# Nanobody vs. a Chloroflexota phosphatase domain: what each edit did at the interface

The target is a phosphotyrosine protein phosphatase I domain-containing protein from Chloroflexota, possibly one domain of a longer chain. The binder is a nanobody (VHH) of 121 residues. Both are numbered sequentially along the chains shown, so the nanobody numbers won't match an antibody scheme.

Target: MPEILVVCTANICRSPVVEALLKIKLQENGRSHWTVHSAGTWATVSRGPSRYSLKLMQEQGIDIRDHRAKMVDENAVARADLVLGMETGHVEALQAEFPEHAHKIHLLSELVGRHYSIQDPYGKDEDEYRQMVREVISILDNGLGQLIAWVEGAA

Starting nanobody: QVQLQESGGGLVQAGGSLRLSCAASGTTISTKDMGWYRQAPGKEREFVAAINSRHFTKYADSVKGRFTISRDNAKNTVYLQMNSLKPEDTAVYYCAVLNVQYGRFDNVDYWGQGTQVTVSS

The predicted pose of the binder on its target:
Amino acid sequence: MPEILVVCTANICRSPVVEALLKIKLQENGRSHWTVHSAGTWATVSRGPSRYSLKLMQEQGIDIRDHRAKMVDENAVARADLVLGMETGHVEALQAEFPEHAHKIHLLSELVGRHYSIQDPYGKDEDEYRQMVREVISILDNGLGQLIAWVEGAA
Amino acid sequence: QVQLQESGGGLVQAGGSLRLSCAASGTTISTKDMGWYRQAPGKEREFVAAINSRHFTKYADSVKGRFTISRDNAKNTVYLQMNSLKPEDTAVYYCAVLNVQYGRFDNVDYWGQGTQVTVSS
Repeated sequence: MPEILVVCTANICRSPVVEALLKIKLQENGRSHWTVHSAGTWATVSRGPSRYSLKLMQEQGIDIRDHRAKMVDENAVARADLVLGMETGHVEALQAEFPEHAHKIHLLSELVGRHYSIQDPYGKDEDEYRQMVREVISILDNGLGQLIAWVEGAA
Repeated sequence: QVQLQESGGGLVQAGGSLRLSCAASGTTISTKDMGWYRQAPGKEREFVAAINSRHFTKYADSVKGRFTISRDNAKNTVYLQMNSLKPEDTAVYYCAVLNVQYGRFDNVDYWGQGTQVTVSS
């Protein structure tokens, strides 16, 4: 069954948000059997989501309280049909460490034909988190078709 | 007692290369996040590069593409390969054991003694 891995640095601010929102988008598009996971390149294992990410997902009707940060590893990358990084640095680091998987590792903004990083809101105020969430929603709303095409075309 | 000993600094012409080494004792670096920082005269110490136990790296924008951090766990040593050096790279370079929390690279558990790198124009 198709599997998608979303990667950021710490796996507490950005990638849990993408994971949660993408799961909902896939369910709405009849793909509830697809799995979505998230991980970090520098995660503190078992940390819960950041407070503002938790709050903002609750505002969307989504509960991520049970999310626990985990490190990305080779098994997770190998199992995934698509790996999405939040920053260009994430994609570069993953491709350098896992060159045999480089072809399925993409930047999130590529879903909408762009190539820019989603900035880390950690340590900033709630408004910075809201900007991150709005940008993720926009990318997923406009890029889901491209995401599905990539995953199904890789089969 | 954790000790970090840097070596490999010196004077080099712009465009040149240097390789810094950091030998650790009193700890095993194989499970540690390791990094390099630098401090130019009259400036605050700034992040240069880091590598974790999973070999993921992070670089400051100012050095990306020119510097490469690596580790040799068998020798308990971390390296910084510095290519295409510029006068603005002139600084004391410090090895560090990091405590990366929440993706932040500003929390250091142990500092090395530092090694001077001077890039002449």

All the structures and binding outcomes below come from computation, with a structure prediction model; nothing was measured in an assay.

## The site and the starting interface

The target's site is built mostly from loops. One carries T9, A10 and I12, another T41, W42 and R47, a third M71 and V72, and a fourth D120 and Y122. A helix adds A93, L94 and E97, with F98 just after it.

On the binder, CDR2 and CDR3 did most of the work. D33, A50, N52, V100 and F105 all sat against the target's W42, and N52 also hydrogen-bonded through its side chain to the backbone of T41. F56, near the tip of CDR2, reached T41, V72, A93, L94, E97 and F98. R54 lay on M71. In CDR3, Y102 touched I12, R47 and Y122, while R104 rested on Y122.

Each round edited the best design so far, which I'll call the parent.

## Around the target's W42

Round 1 was I51E, in CDR2. In the parent, I51 only grazed the target's W42. The I51E variant was predicted to bind the target about as well as the parent, so the parent stayed. E51 still made no more than marginal contact with W42. Trading a greasy side chain for a charged one probably mattered little because this residue has so little to do with the target.

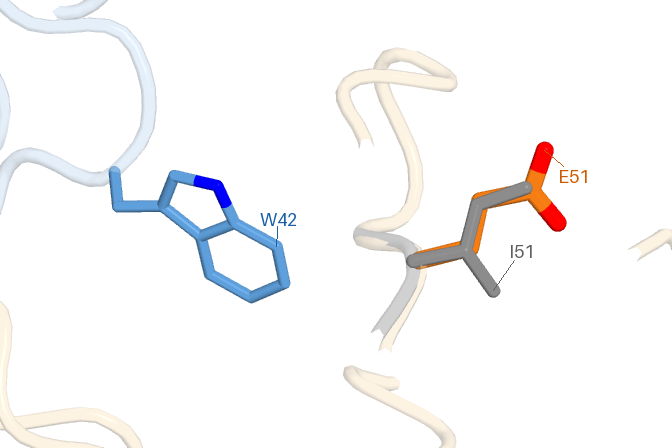
Close-up of I51E beside the target's W42, with the old side chain in gray, the new one in orange and the target residue in blue. Throughout, dashed lines are the polar contacts of just the one model drawn; the description keeps to bonds found in a majority of the models.

Round 2 was F105S, in CDR3. F105 laid an aromatic ring against the same W42. F105S on the binder: predicted binding far down vs. the parent, which was kept. The model couldn't place S105 with any confidence, so there are no new contacts to read. The likely reason is size and aromaticity: serine is small and polar, and can't replace a ring against tryptophan.

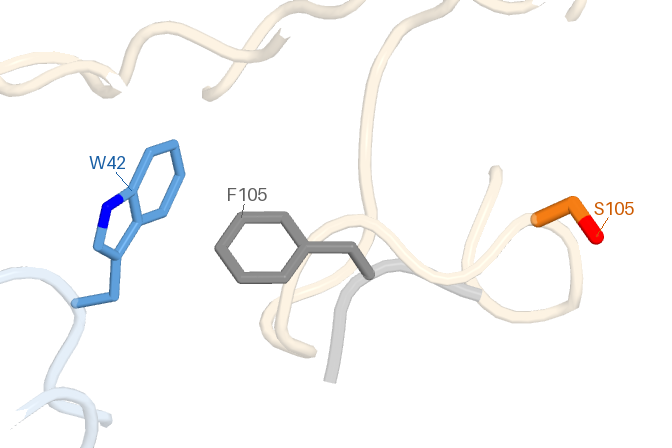
Close-up of F105S, with the variant laid onto the earlier design's pose, near the target's W42.

## The tip of CDR2

Round 3 was F56Q. F56 had the widest reach of any binder residue, touching T41, V72, A93, L94, E97 and F98 on the target. Under F56Q, the predicted affinity moved sharply downward, and the parent stayed. Q56 had no reliable placement. Glutamine is long enough to reach out, but its polar end probably suits a surface containing V72, L94 and F98 poorly.

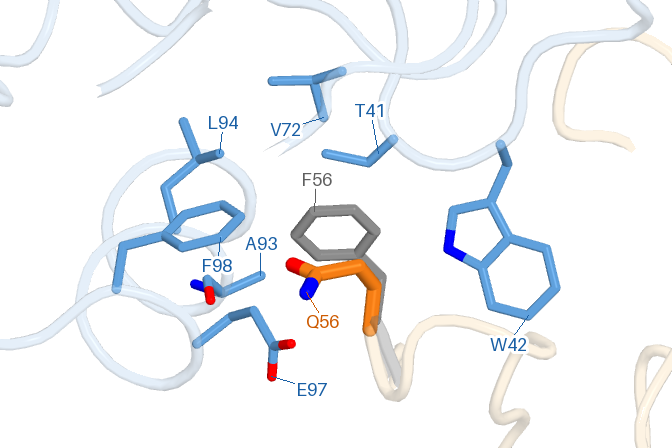
Close-up of F56Q, with the variant laid onto the earlier design's pose, among the target's T41, W42, V72, A93, L94, E97 and F98.

Round 4 was F56M, at the same position and with the same starting contacts. This one was predicted to favor complex formation, a plain gain, and F56M became part of the parent. M56 kept T41, V72, E97 and F98 but no longer touched A93 or L94, while the neighboring H55 now rested on E97. Fewer contacts from residue 56 don't explain a gain by themselves. Methionine does stay hydrophobic, unlike glutamine, and its flexible chain may settle into the site more easily than a rigid ring.

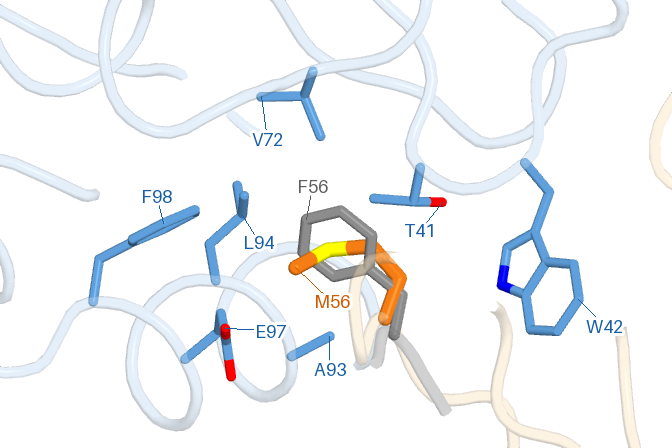
Close-up of F56M among the target's T41, W42, V72, A93, L94, E97 and F98.

Round 5 was H55N, right next door. H55 lay against the target's E97. The complex with the H55N variant was predicted to bind more tightly than the parent, again a plain gain, so N55 was carried forward. It still sat against E97, so the contact list barely changed. A possible reason is that asparagine is a smaller polar group that can sit comfortably beside an acid.

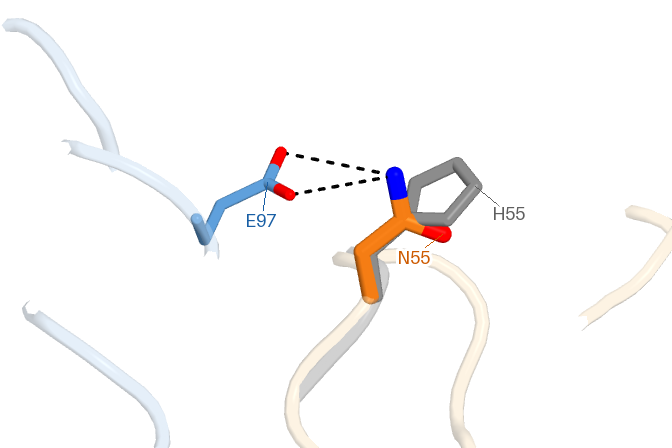
Close-up of H55N beside the target's E97.

## From the CDR2 tip across to CDR3

Round 6 was M56F/Y102H. In the parent, M56 touched T41, W42, V72 and E97, and Y102 touched I12, R47 and Y122. The predicted outcome of M56F/Y102H was a large loss of binding to the target, and the parent stood. F56 regained A93, L94 and F98 but gave up W42. H102 hydrogen-bonded to R47 and stayed on Y122, but lost I12. The lost I12 contact could be part of the trouble, since histidine is more polar than tyrosine, but the two edits came together and neither can be blamed alone.

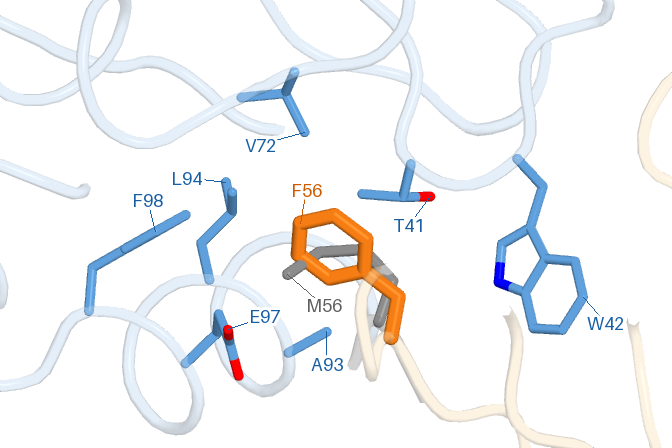
Close-up of M56F among the target's T41, W42, V72, A93, L94, E97 and F98.

Round 7 was R104Y, in CDR3. R104 rested on the target's Y122. The R104Y variant was predicted to bind the target less tightly than the parent, a plain loss, so R104 stayed. Oddly, Y104 kept its contact with Y122 and added a side-chain hydrogen bond to that residue's backbone. The contacts don't explain the drop, and they're a good reminder that an extra hydrogen bond doesn't guarantee a better design.

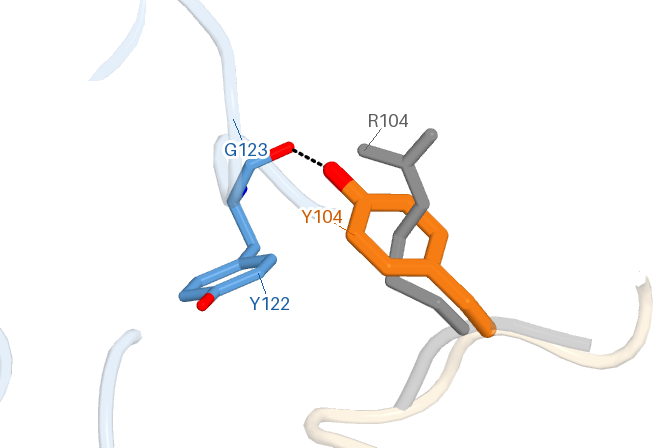
Close-up of R104Y near the target's Y122 and G123.

Round 8 was Y102H/F105D. Y102 still bridged I12, R47 and Y122, and F105 still covered W42. Y102H/F105D on the binder: predicted binding far down vs. the parent, which was retained. Neither new side chain was placed reliably. F105D swaps an aromatic ring for a small negative charge, which probably suits W42 badly, though Y102H may have contributed too.

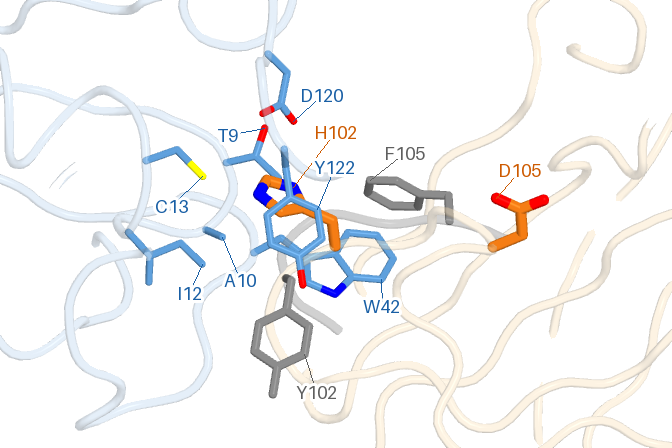
Close-up of Y102H/F105D near the target's T9, A10, I12, C13, W42, D120 and Y122.

## CDR2 residues 51 and 54, with CDR3 alongside

Round 9 was I51L. I51 was still just brushing W42. Under I51L, the predicted affinity did not really move, and the parent was left alone. L51 brushed W42 in the same way. The two side chains are equally hydrophobic and similar in size, so a flat result is unsurprising.

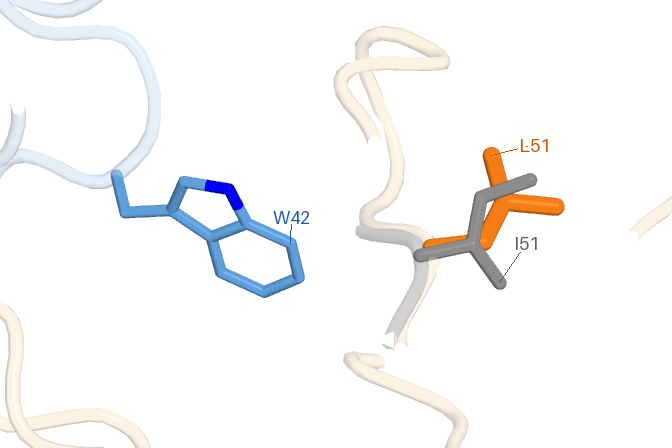
Close-up of I51L beside the target's W42.

Round 10 was R54K/Y102F. By now R54 lay on M71 and also hydrogen-bonded through its side chain to the backbone of V72; Y102 had its usual I12, R47 and Y122. The pair was predicted to strongly disfavor complex formation, and the parent remained. Neither K54 nor F102 had a trustworthy placement. Lysine keeps the positive charge and phenylalanine keeps the ring, so the loss may come from finer features, such as arginine's larger polar head or tyrosine's hydroxyl. This round can't say which.

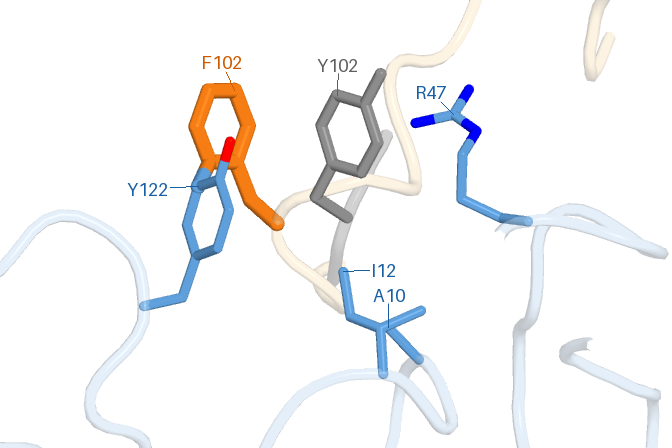
Close-up of Y102F near the target's A10, I12, R47 and Y122.

Round 11 was I51L/R104Q. I51 grazed W42, and R104 rested on Y122. The complex with the I51L/R104Q variant was predicted to bind more tightly than the parent, a plain gain, and both edits were carried forward. L51 still grazed W42, Q104 still rested on Y122, and M56 picked up F98. I51L alone had been flat on this same parent, so R104Q is the likelier source of the gain. A neutral, polar side chain without a bulky ring may simply suit this spot better than arginine or tyrosine.

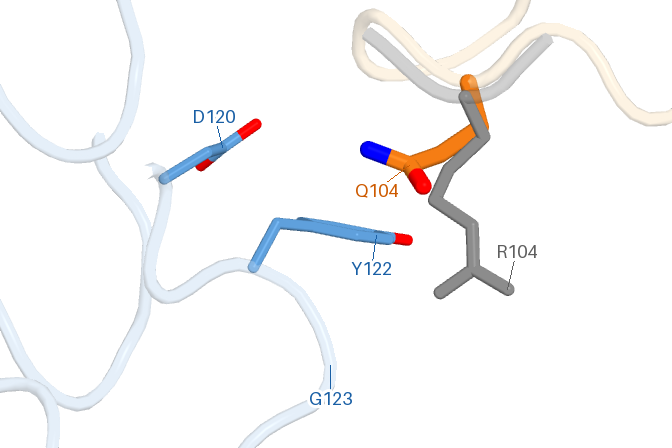
Close-up of R104Q near the target's D120, Y122 and G123.

## The same contact points, revisited

Round 12 was R54T/F105L. R54 held M71 and the V72 backbone, and F105 covered W42. The predicted outcome of R54T/F105L was a large loss of binding to the target, so the parent stayed. Neither replacement was confidently placed. Threonine is shorter and uncharged, and leucine is greasy but not aromatic; either change could plausibly hurt, and they weren't separated.

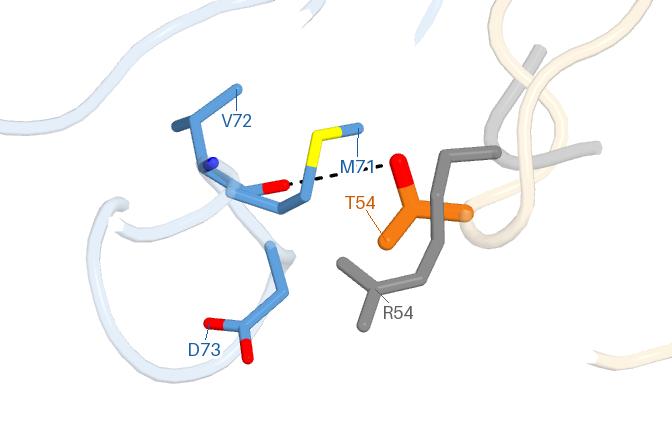
Close-up of R54T near the target's M71, V72 and D73.

Round 13 was M56N. M56 touched T41, V72, E97 and F98. The M56N variant was predicted to bind the target far less tightly than the parent, which was kept. N56 had no dependable position. As with glutamine here, a polar amide probably can't replace a hydrophobic side chain, and asparagine is shorter as well.

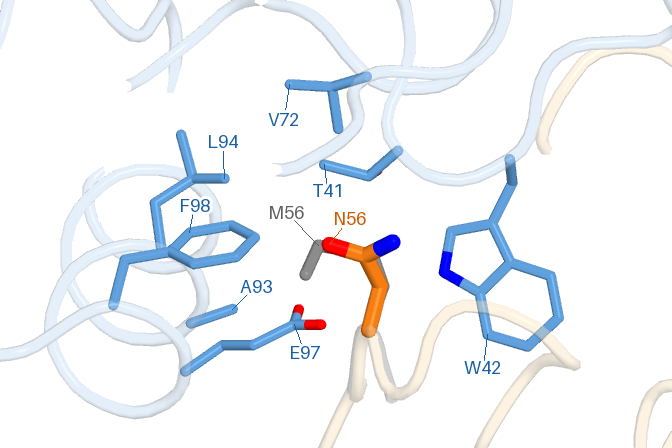
Close-up of M56N among the target's T41, W42, V72, A93, L94, E97 and F98.

Round 14 was Q104Y, with Q104 resting on Y122. Q104Y on the binder: predicted binding far down vs. the parent, so Q104 stayed. Y104 again touched Y122 and hydrogen-bonded to its backbone, while M56 swapped F98 for W42. Tyrosine's bulk may be awkward here, but the contacts alone don't account for so large a drop.

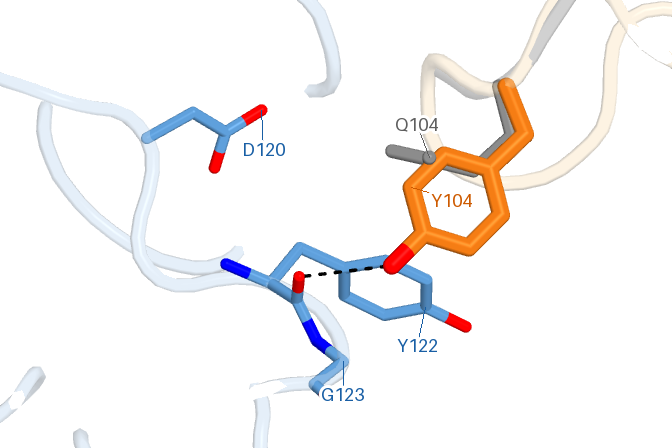
Close-up of Q104Y near the target's D120, Y122 and G123.

## The close-packed middle

Round 15 was G103F, in CDR3. G103 has no side chain and came only marginally near T9, A10 and W42. Under G103F, the predicted affinity moved sharply downward, and the parent stayed. F103 couldn't be placed with confidence. The likely problem is size: a large ring where there had been only a hydrogen.

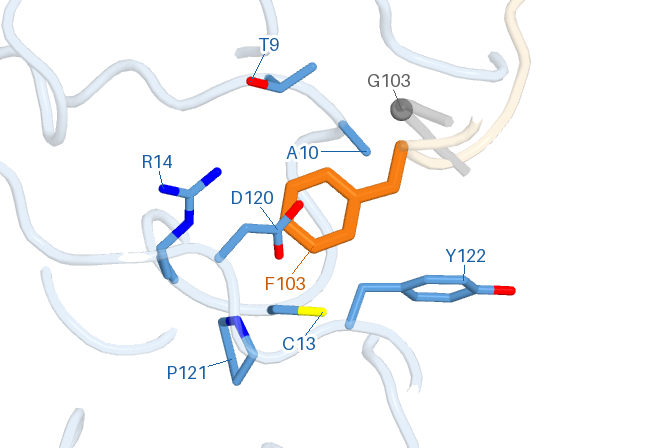
Close-up of G103F, with the variant laid onto the earlier design's pose, near the target's T9, A10, C13, R14, D120, P121 and Y122.

Round 16 was N52D, in CDR2. N52 hydrogen-bonded through its side chain to the backbone of T41 and sat against W42. N52D was predicted to strongly disfavor complex formation, leaving the parent unchanged. D52 had no clear pose. The two side chains are nearly the same size, so the added negative charge is the probable culprit.

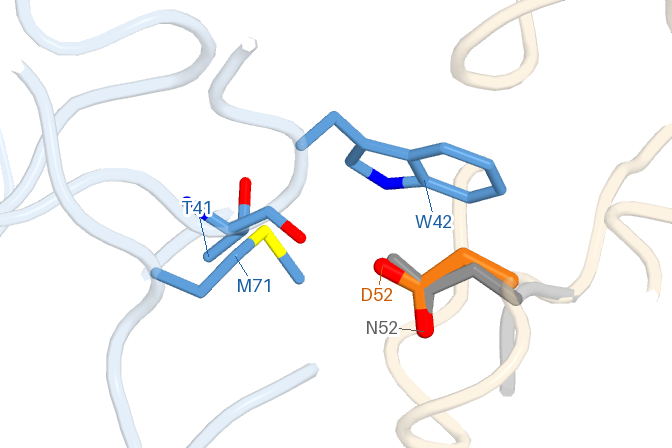
Close-up of N52D, with the variant laid onto the earlier design's pose, near the target's T41, W42 and M71.

## What this target wants from a binder

The best design overall was the round 11 parent, carrying I51L, H55N, F56M and R104Q. It was predicted to bind far better than the starting nanobody.

Final nanobody: QVQLQESGGGLVQAGGSLRLSCAASGTTISTKDMGWYRQAPGKEREFVAALNSRNMTKYADSVKGRFTISRDNAKNTVYLQMNSLKPEDTAVYYCAVLNVQYGQFDNVDYWGQGTQVTVSS

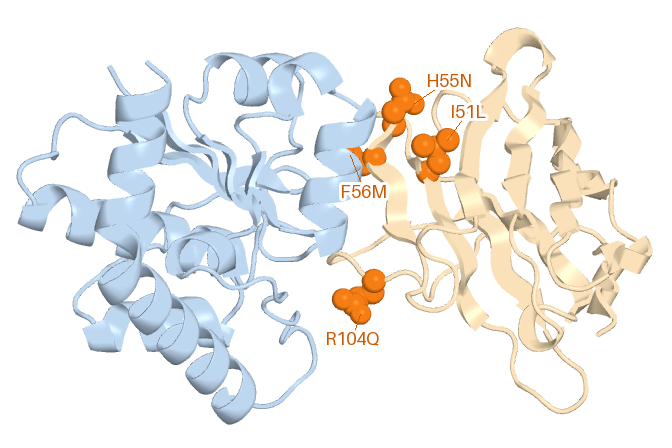
The whole final complex, with the target in pale blue, the binder in pale orange and the side chains that differ from the start as orange spheres.

In its model, N55 hydrogen-bonds to the target's E97, K64 to T88, and Y102 to R47.

The predictions favor a few habits. Cover the target's W42, and keep binder residue 105 aromatic: serine failed there alone, and aspartate and leucine failed in pairs. Keep N52 neutral beside T41 and W42. At 56, use a hydrophobic side chain, with methionine ahead of phenylalanine, and avoid amides. At 55, a small polar residue facing E97 looks better than histidine.

Near Y122, glutamine at 104 looks best, and tyrosine lost ground both times despite its extra hydrogen bond. Leave G103 small. Keeping R54 and Y102 is the cautious choice, since every design that changed either was predicted to be much worse, but always alongside another edit. Position 51 is forgiving and probably not worth much effort.